# Reading a Basic Surface: Designing a Small Binder Against SarR

The target is SarR, a bacterial transcription regulator that binds DNA. The site poses a chemical problem. One target helix offers Tyr63, Tyr64, Thr66, Lys67, Gln70, Lys71, Lys73 and Asp74, and a nearby strand region adds Lys80, Lys81, Arg82 and Val90. Most of the charge is positive, but one acid sits in the middle, and the lysines have long greasy stems beneath their charges. A binder has to satisfy charge, polarity and grease side by side.

Structures and binding verdicts alike are computed, the verdicts from a predicted interface score; nothing here is measured.

Target sequence: MSKINDINDLVNATFQVKKFFRDTKKKFNLNYEEIYILNHILRSESNEISSKEIAKCSEFKPYYLTKALQKLKDLKLLSKKRSLQDERTVIVYVTDTQKANIQKLISELEEYIKN

The binder is a 72-residue minibinder. Its helix 1 and helix 3 face the target, while helix 2 makes no listed contact.

Starting binder sequence: YDEAAAQWIFDVIQRAELGRGVSPATLRRALRAADALGAELSEDDEDDDDPKRFNREDYRYLRRKLNRLLAQ

Folding the sequences together gives this model.
Amino acid sequence: MSKINDINDLVNATFQVKKFFRDTKKKFNLNYEEIYILNHILRSESNEISSKEIAKCSEFKPYYLTKALQKLKDLKLLSKKRSLQDERTVIVYVTDTQKANIQKLISELEEYIKN
Amino acid sequence: YDEAAAQWIFDVIQRAELGRGVSPATLRRALRAADALGAELSEDDEDDDDPKRFNREDYRYLRRKLNRLLAQ
Repeated sequence: MSKINDINDLVNATFQVKKFFRDTKKKFNLNYEEIYILNHILRSESNEISSKEIAKCSEFKPYYLTKALQKLKDLKLLSKKRSLQDERTVIVYVTDTQKANIQKLISELEEYIKN
Repeated sequence: YDEAAAQWIFDVIQRAELGRGVSPATLRRALRAADALGAELSEDDEDDDDPKRFNREDYRYLRRKLNRLLAQ
């Protein structure tokens, strides 16, 4: 298992991360928050996730979470519905087709990790 | 910019789209708040790369959504 052991490792890893997000933003018009949410949905066993759960796991400020979710909804990669239990809670959900589209998109993004 | 105001406007749109009974008066207040945020933007903010700031793309989005909701 490789680890970041010194400042040189840290700088090199940081450069690769910055390059990844710059390149994927240019190619896919997706930023970190949007990619985080898509990956989180894909790794979830459920097709439904509350916005509160995403906020807690990500620690995104509310504005950035709301903005990212709205963009992904506008792109039709996910859907929103209100919670039956708490009308102020938004439920993010995906159809089987949407989950397949997310998987394909994540796979394309992953090709940029090895560059 | 006033991040709380921006958050509130987005919340109003979300509530309206989920069918939670947002009044036309509330939608008009949200539009006025969006215009106030938009008035703080410079001519060059169209290409603002700061993802953590309210920018011209956000403003155009809010106006489009709010006007569509008011037209209902």

This is the first parent sequence. Each variant is compared with the current parent and replaces it only if predicted to bind better.

## 1. Y61F

Binder Tyr61, on helix 3, hydrogen-bonds to target Gln70 and Asp74 and rests against both. The swap to phenylalanine keeps the ring and removes the hydroxyl. Is predicted binding better after Y61F, or not?

Result: Not. It's predicted to be worse, and the parent sequence stays. The model doesn't settle on a reliable placement, so there are no new contacts to read. Losing the polar hydroxyl beside two polar residues is a possible cause, no more.

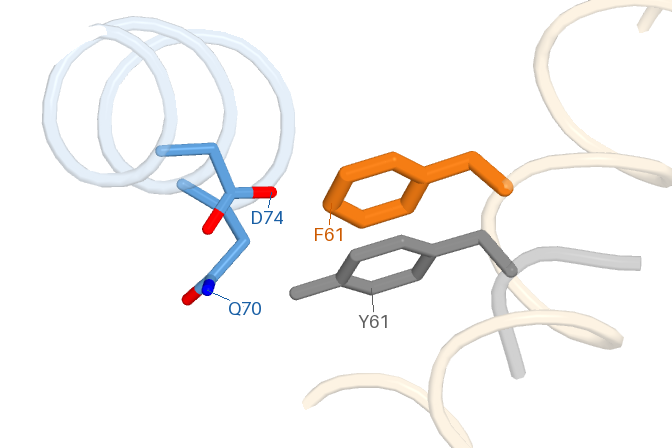
Y61F on binder helix 3, with target Gln70 and Asp74; the old side chain is gray, the new one orange and the target's residues blue. Each close-up shows one of several predicted models, with close polar atoms joined by dashes; the description keeps to bonds found in a majority of the models.

## 2. E17L

Binder Glu17, on helix 1, hydrogen-bonds to target Gln70 and forms a salt bridge with Lys73. Leucine is similar in length but carries no charge. How should the E17L variant be ranked against the parent sequence in predicted binding?

Result: Below the parent, which is kept. Again the modelled placement is too uncertain to give contacts. The likely reason is that leucine cannot answer the positive charge of Lys73.

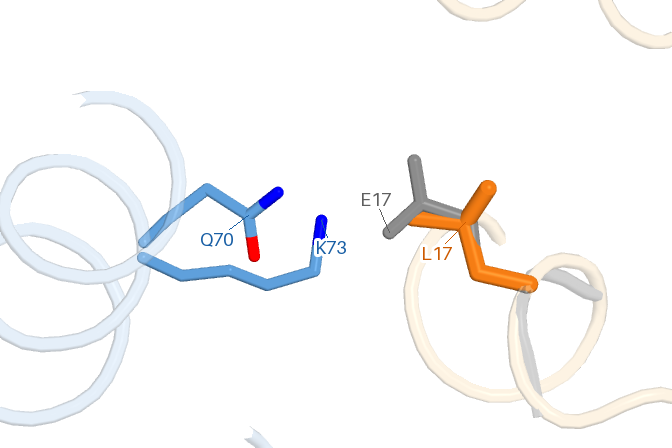
E17L laid onto the earlier design's pose, with target Gln70 and Lys73.

## 3. F10Y

Binder Phe10, on helix 1, lies against target Tyr63, Thr66 and Lys67. This swap adds a hydroxyl to the ring. Where does the F10Y variant land relative to the parent sequence in predicted binding?

Result: Above it, so F10Y is carried forward. Tyr10 keeps all three neighbors and also reaches Gln70. The hydroxyl probably suits this mixed surface, where a purely greasy ring has polar company. The gain comes despite two hydrogen bonds lost elsewhere, from Lys52's backbone to Tyr64 and from Asp58 to Tyr63.

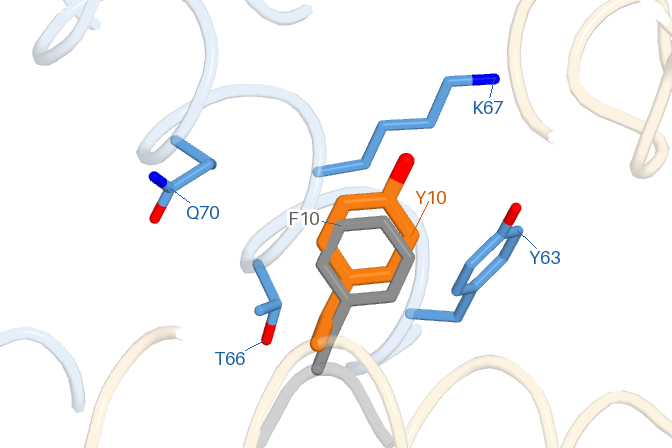
F10Y on binder helix 1, with target Tyr63, Thr66, Lys67 and Gln70.

## 4. R20E

Binder Arg20, in the loop after helix 1, leans on target Arg82 despite their like charges. It also hydrogen-bonds to the backbone of target Glu87. Glutamate reverses the binder's charge. Could you give a best estimate of whether R20E strengthens, weakens or preserves binding?

Result: Strengthens, by this computed estimate, and Glu20 joins the parent sequence. It forms a salt bridge with Arg82, replacing a repulsion with an attraction, which is the likely reason. The backbone hydrogen bond from Lys52 to Tyr64 also returns.

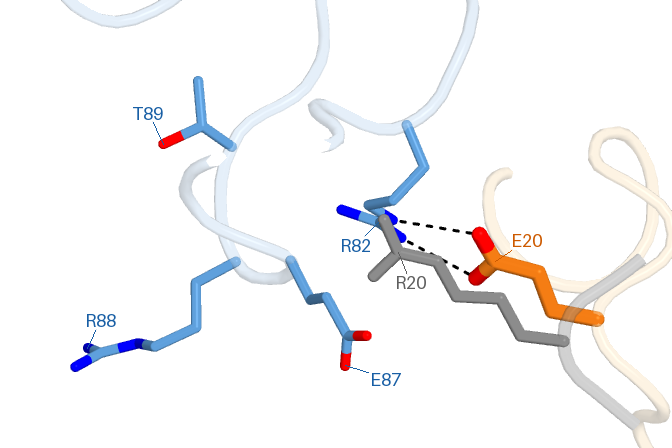
R20E in the binder loop, with target Arg82, Glu87, Arg88 and Thr89.

## 5. E17S

Back to binder Glu17, which still bonds to target Gln70 and pairs with Lys73, though it also sits near the like-charged Asp74. Serine is short and neutral but still polar. Relative to the parent sequence, would E17S be expected to raise or lower binding?

Result: Lower it, most likely; Glu17 stays. Ser17 makes only slight contact with Gln70 and Lys73. New contacts appear elsewhere, including a salt bridge from Glu57 to target Lys25, but they don't make up the predicted loss. Serine probably lacks both the reach and the charge for Lys73.

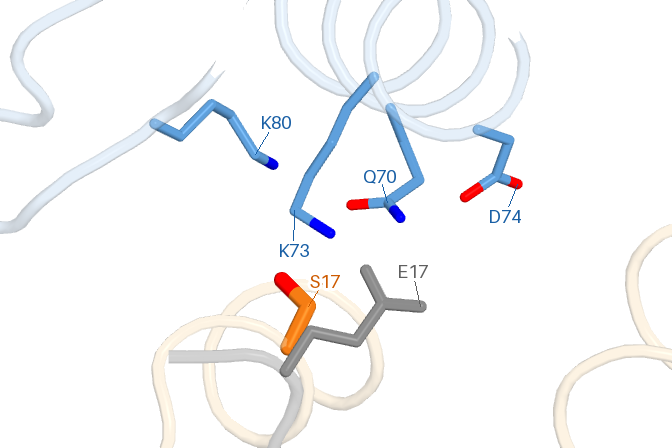
E17S on binder helix 1, with target Gln70, Lys73, Asp74 and Lys80.

## 6. Q14E, A39E and Y61F

Three swaps arrive together. Binder Gln14, on helix 1, hydrogen-bonds to target Lys80 and lies against Lys80 and Val90. Ala39, on helix 2, has no steady target contact. Tyr61 now hydrogen-bonds to Asp74. Is predicted binding better after Q14E, A39E and Y61F, or not?

Result: Not better; it is about unchanged, and the parent sequence stays. Glu14 gains a salt bridge with Lys80, Glu39 still touches nothing steadily, and Phe61 rests on Gln70, Lys71 and Asp74. Charge pairing at one position may offset a cost at another, but the combination cannot show which.

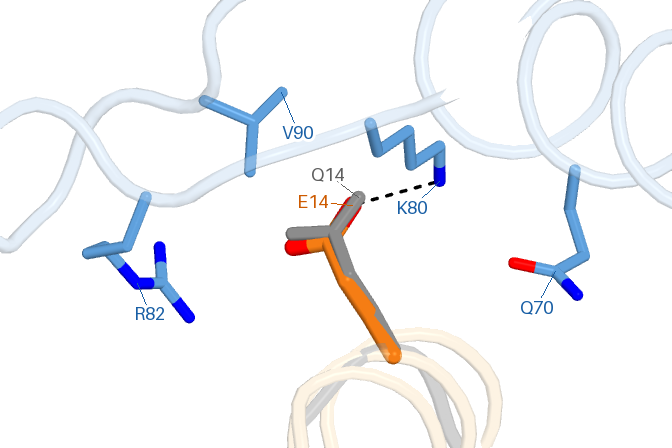
Q14E on binder helix 1, with target Gln70, Lys80, Arg82 and Val90.

## 7. E17H

Binder Glu17 is tested once more, with its hydrogen bond to target Gln70 and salt bridge to Lys73 at stake. Histidine is polar and ring-shaped, but not negative. How should the E17H variant be ranked against the parent sequence in predicted binding?

Result: Far below the parent, which is kept. No dependable placement emerges, so the contacts cannot explain the size of the drop. Losing the negative charge opposite Lys73 is the likeliest reason, as it is for leucine and serine.

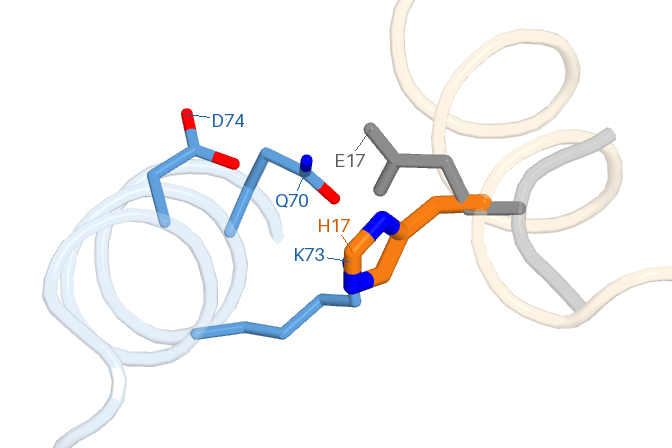
E17H laid onto the earlier design's pose, with target Gln70, Lys73 and Asp74.

## 8. Q14D, E20R and K65I

In the parent, binder Gln14 bonds to target Lys80 and lies against Val90, Glu20 pairs with Arg82, and Lys65, on helix 3, pairs with Asp74. All three change at once. Where does the Q14D, E20R and K65I variant land relative to the parent sequence in predicted binding?

Result: Far below it, so none of the swaps is kept. Asp14 pairs with Lys80 but loses the packing, Arg20 turns to Glu87, and Ile65 only grazes Gln70. Restoring a positive charge near Arg82 is a plausible part of the loss, though the three effects cannot be separated.

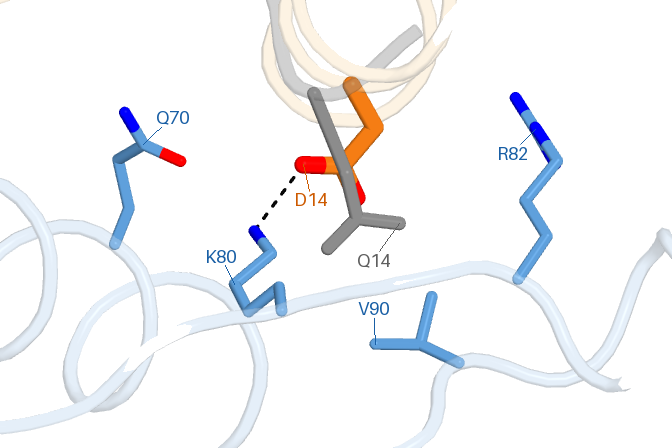
Q14D on binder helix 1, with target Gln70, Lys80, Arg82 and Val90.

## 9. Q14E, Y61F and K65I

The parent still has Gln14 on target Lys80 and Val90, Tyr61 bonded to Asp74, and Lys65 in a salt bridge with Asp74. Could you give a best estimate of whether Q14E, Y61F and K65I together strengthen, weaken or preserve binding?

Result: Strengthen, by this computed estimate, and all three enter the parent sequence. Glu14 pairs with Lys80 while still lying against Lys80 and Val90. Phe61 covers Gln70, Lys71 and Asp74, and Ile65 packs on Gln70 and Asp74. Added charge pairing and nonpolar contact probably help, but credit belongs to the set.

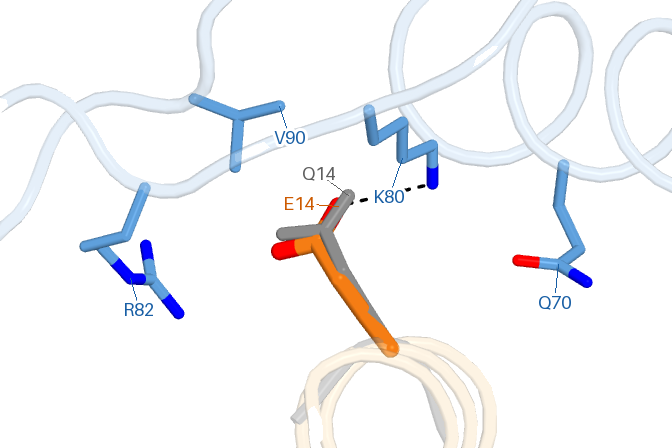
Q14E on binder helix 1, with target Gln70, Lys80, Arg82 and Val90.

## 10. L18V

Binder Leu18, near the end of helix 1, lies against target Lys80 and Lys81. Valine is also greasy, but smaller. Relative to the parent sequence, would L18V be expected to raise or lower binding?

Result: Lower it, most likely; Leu18 stays. Val18 touches Lys80, Lys81 and also Arg82, while Glu14 loses its packing on Lys80. Since other contacts are gained as well, the contact picture doesn't clearly explain the decline.

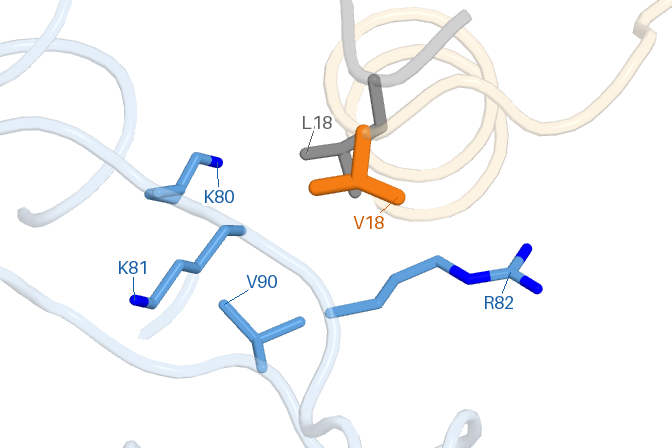
L18V on binder helix 1, with target Lys80, Lys81, Arg82 and Val90.

## 11. P51F

Binder Pro51, in the loop before helix 3, makes only faint contact with target Tyr64. Phenylalanine offers a large ring instead. Is predicted binding better after P51F, or not?

Result: Not. It's predicted to be worse, and Pro51 stays. Phe51 does find neighbors, target Asn31 and Tyr32, so the contacts alone don't account for the drop. More touching is not always better binding, even in a model.

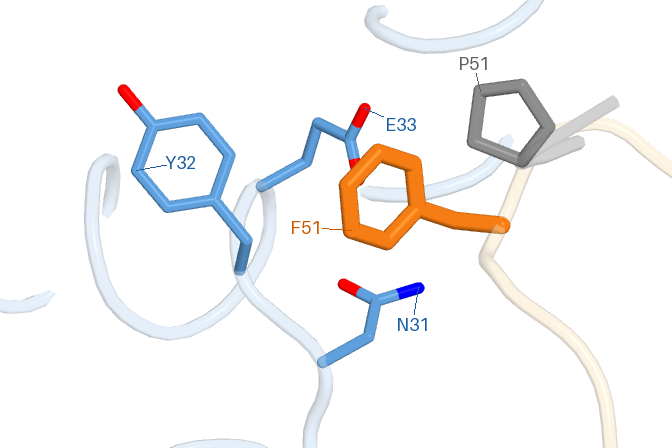
P51F in the binder loop, the old binder laid onto the new pose, with target Asn31, Tyr32 and Glu33.

## 12. Y10H and R64P

Binder Tyr10 lies against target Tyr63, Thr66, Lys67 and Gln70. Arg64, on helix 3, forms a salt bridge with Asp74. How should the Y10H and R64P variant be ranked against the parent sequence in predicted binding?

Result: Far below the parent, which is kept. His10 keeps all four neighbors, but Pro64 has no steady target contact. Proline commonly disrupts helices, and the salt bridge is gone, so R64P is the likelier culprit, though the pair doesn't prove it.

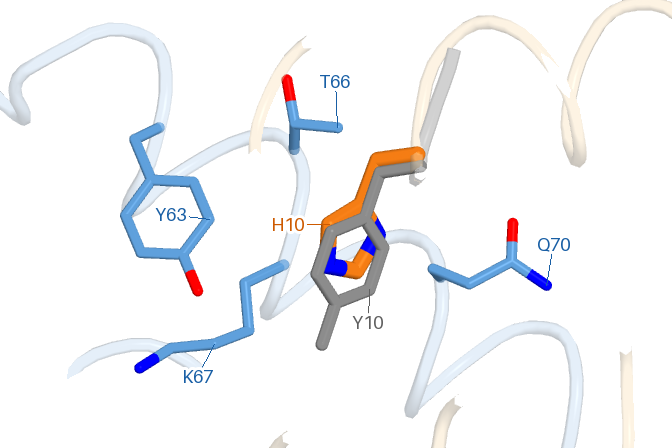
Y10H on binder helix 1, with target Tyr63, Thr66, Lys67 and Gln70.

## 13. E3I and A34L

Binder Glu3, on helix 1, lies against the ring of target Tyr63. Ala34, on helix 2, has no steady target contact. Both become larger greasy residues. Where does the E3I and A34L variant land relative to the parent sequence in predicted binding?

Result: Above it, so both swaps are carried forward. Ile3 still packs on Tyr63, and Leu34 still has no steady contact. A nonpolar side chain probably suits the tyrosine ring better than a charged one, but A34L may contribute too.

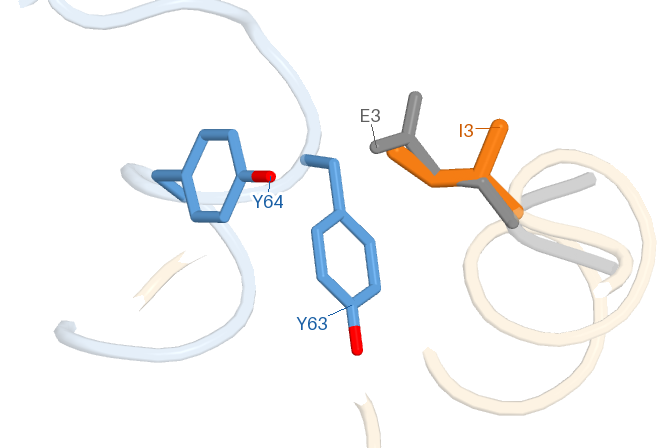
E3I on binder helix 1, with target Tyr63 and Tyr64.

## 14. Y1W

Binder Tyr1, at the very start of the chain, only brushes target Tyr63 and Tyr64. Tryptophan is a larger aromatic. Could you give a best estimate of whether Y1W strengthens, weakens or preserves binding?

Result: Strengthens, by this computed estimate, and Trp1 joins the parent sequence. It now packs firmly on Tyr63; its broader aromatic surface is the likely reason.

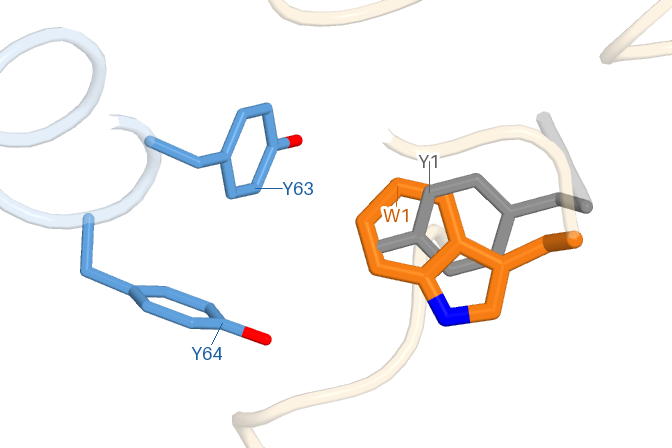
Y1W at the start of the binder, with target Tyr63 and Tyr64.

## 15. W1Y, Q7Y and P51E

Binder Trp1 packs on target Tyr63. Gln7, on helix 1, uses its side chain to bond to Tyr63's backbone and to Thr66, and Pro51 lightly touches Tyr64 and Lys67. Relative to the parent sequence, would W1Y, Q7Y and P51E together be expected to raise or lower binding?

Result: Lower it, by a wide margin, most likely; the parent sequence stays. Tyr1 goes back to faint contact, Tyr7 packs on Pro62, Tyr63 and Thr66 without the hydrogen bonds, and Glu51 touches no more than proline did. The lost polar contacts and smaller first ring probably both matter, in unknown shares.

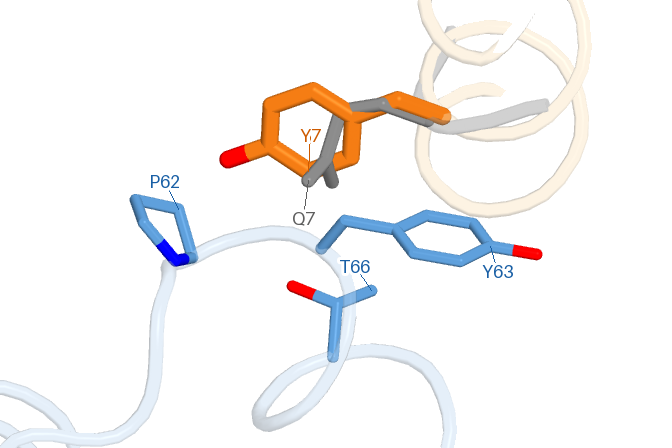
Q7Y on binder helix 1, with target Pro62, Tyr63 and Thr66.

## 16. L18Y

Binder Leu18 still lies against target Lys80 and Lys81. This time the swap brings a bigger side chain, with a ring and a hydroxyl. Is predicted binding better after L18Y, or not?

Result: Not. It's predicted to be worse, and Leu18 stays. Tyr18 packs on Lys81 and Arg82 but gives up Lys80, and Ile65 loses its packing on Gln70. Leucine's compact grease may simply fit better against the lysine stems.

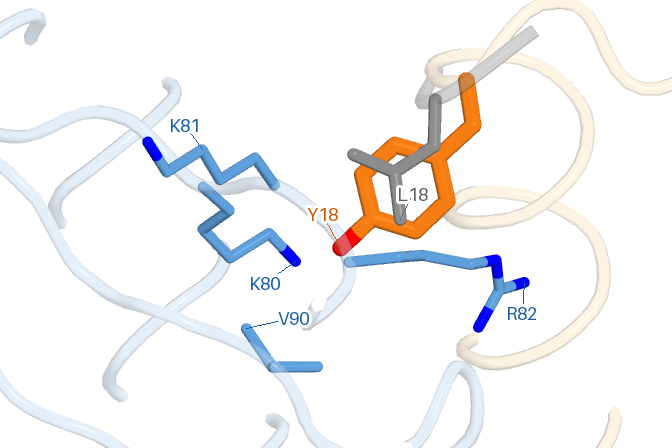
L18Y on binder helix 1, with target Lys80, Lys81, Arg82 and Val90.

## What this target wants from a binder

The overall best is the parent sequence left by Y1W. It is predicted to bind far better than the starting design, with a confidently modelled interface.

Final binder sequence: WDIAAAQWIYDVIERAELGEGVSPATLRRALRALDALGAELSEDDEDDDDPKRFNREDYRFLRRILNRLLAQ

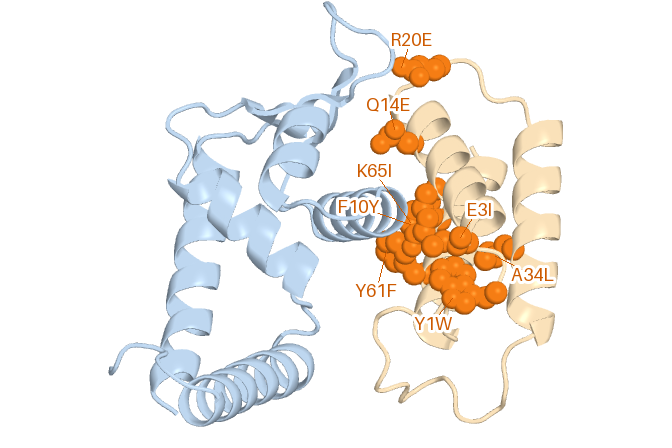
The whole final complex, with the target in pale blue, the binder in pale orange, and side chains that differ from the start as orange spheres.

The predictions favor negative side chains opposite the target's basic residues. Position 17 is the clearest case: glutamate serves Gln70 and Lys73, and leucine, serine and histidine all rank lower. Glutamate at 20 suits Arg82, and arginine there is best avoided. Glutamate at 14 pairs with Lys80, though its benefit is seen only in company.

Around Tyr63, they favor aromatic or greasy contact: tryptophan at 1, tyrosine at 10 and, less certainly, isoleucine at 3. Glutamine at 7 appears worth keeping for its hydrogen bonds. Leucine at 18 outranks both a smaller and a larger replacement against Lys80 and Lys81.

On helix 3, phenylalanine at 61 and isoleucine at 65 do well together beside Glu14, yet Y61F alone ranks lower in the starting design, so context matters. Arginine at 64 pairs with Asp74, the site's acid, and proline there looks risky. At position 51, a bulky ring is best avoided, even though it finds contacts of its own.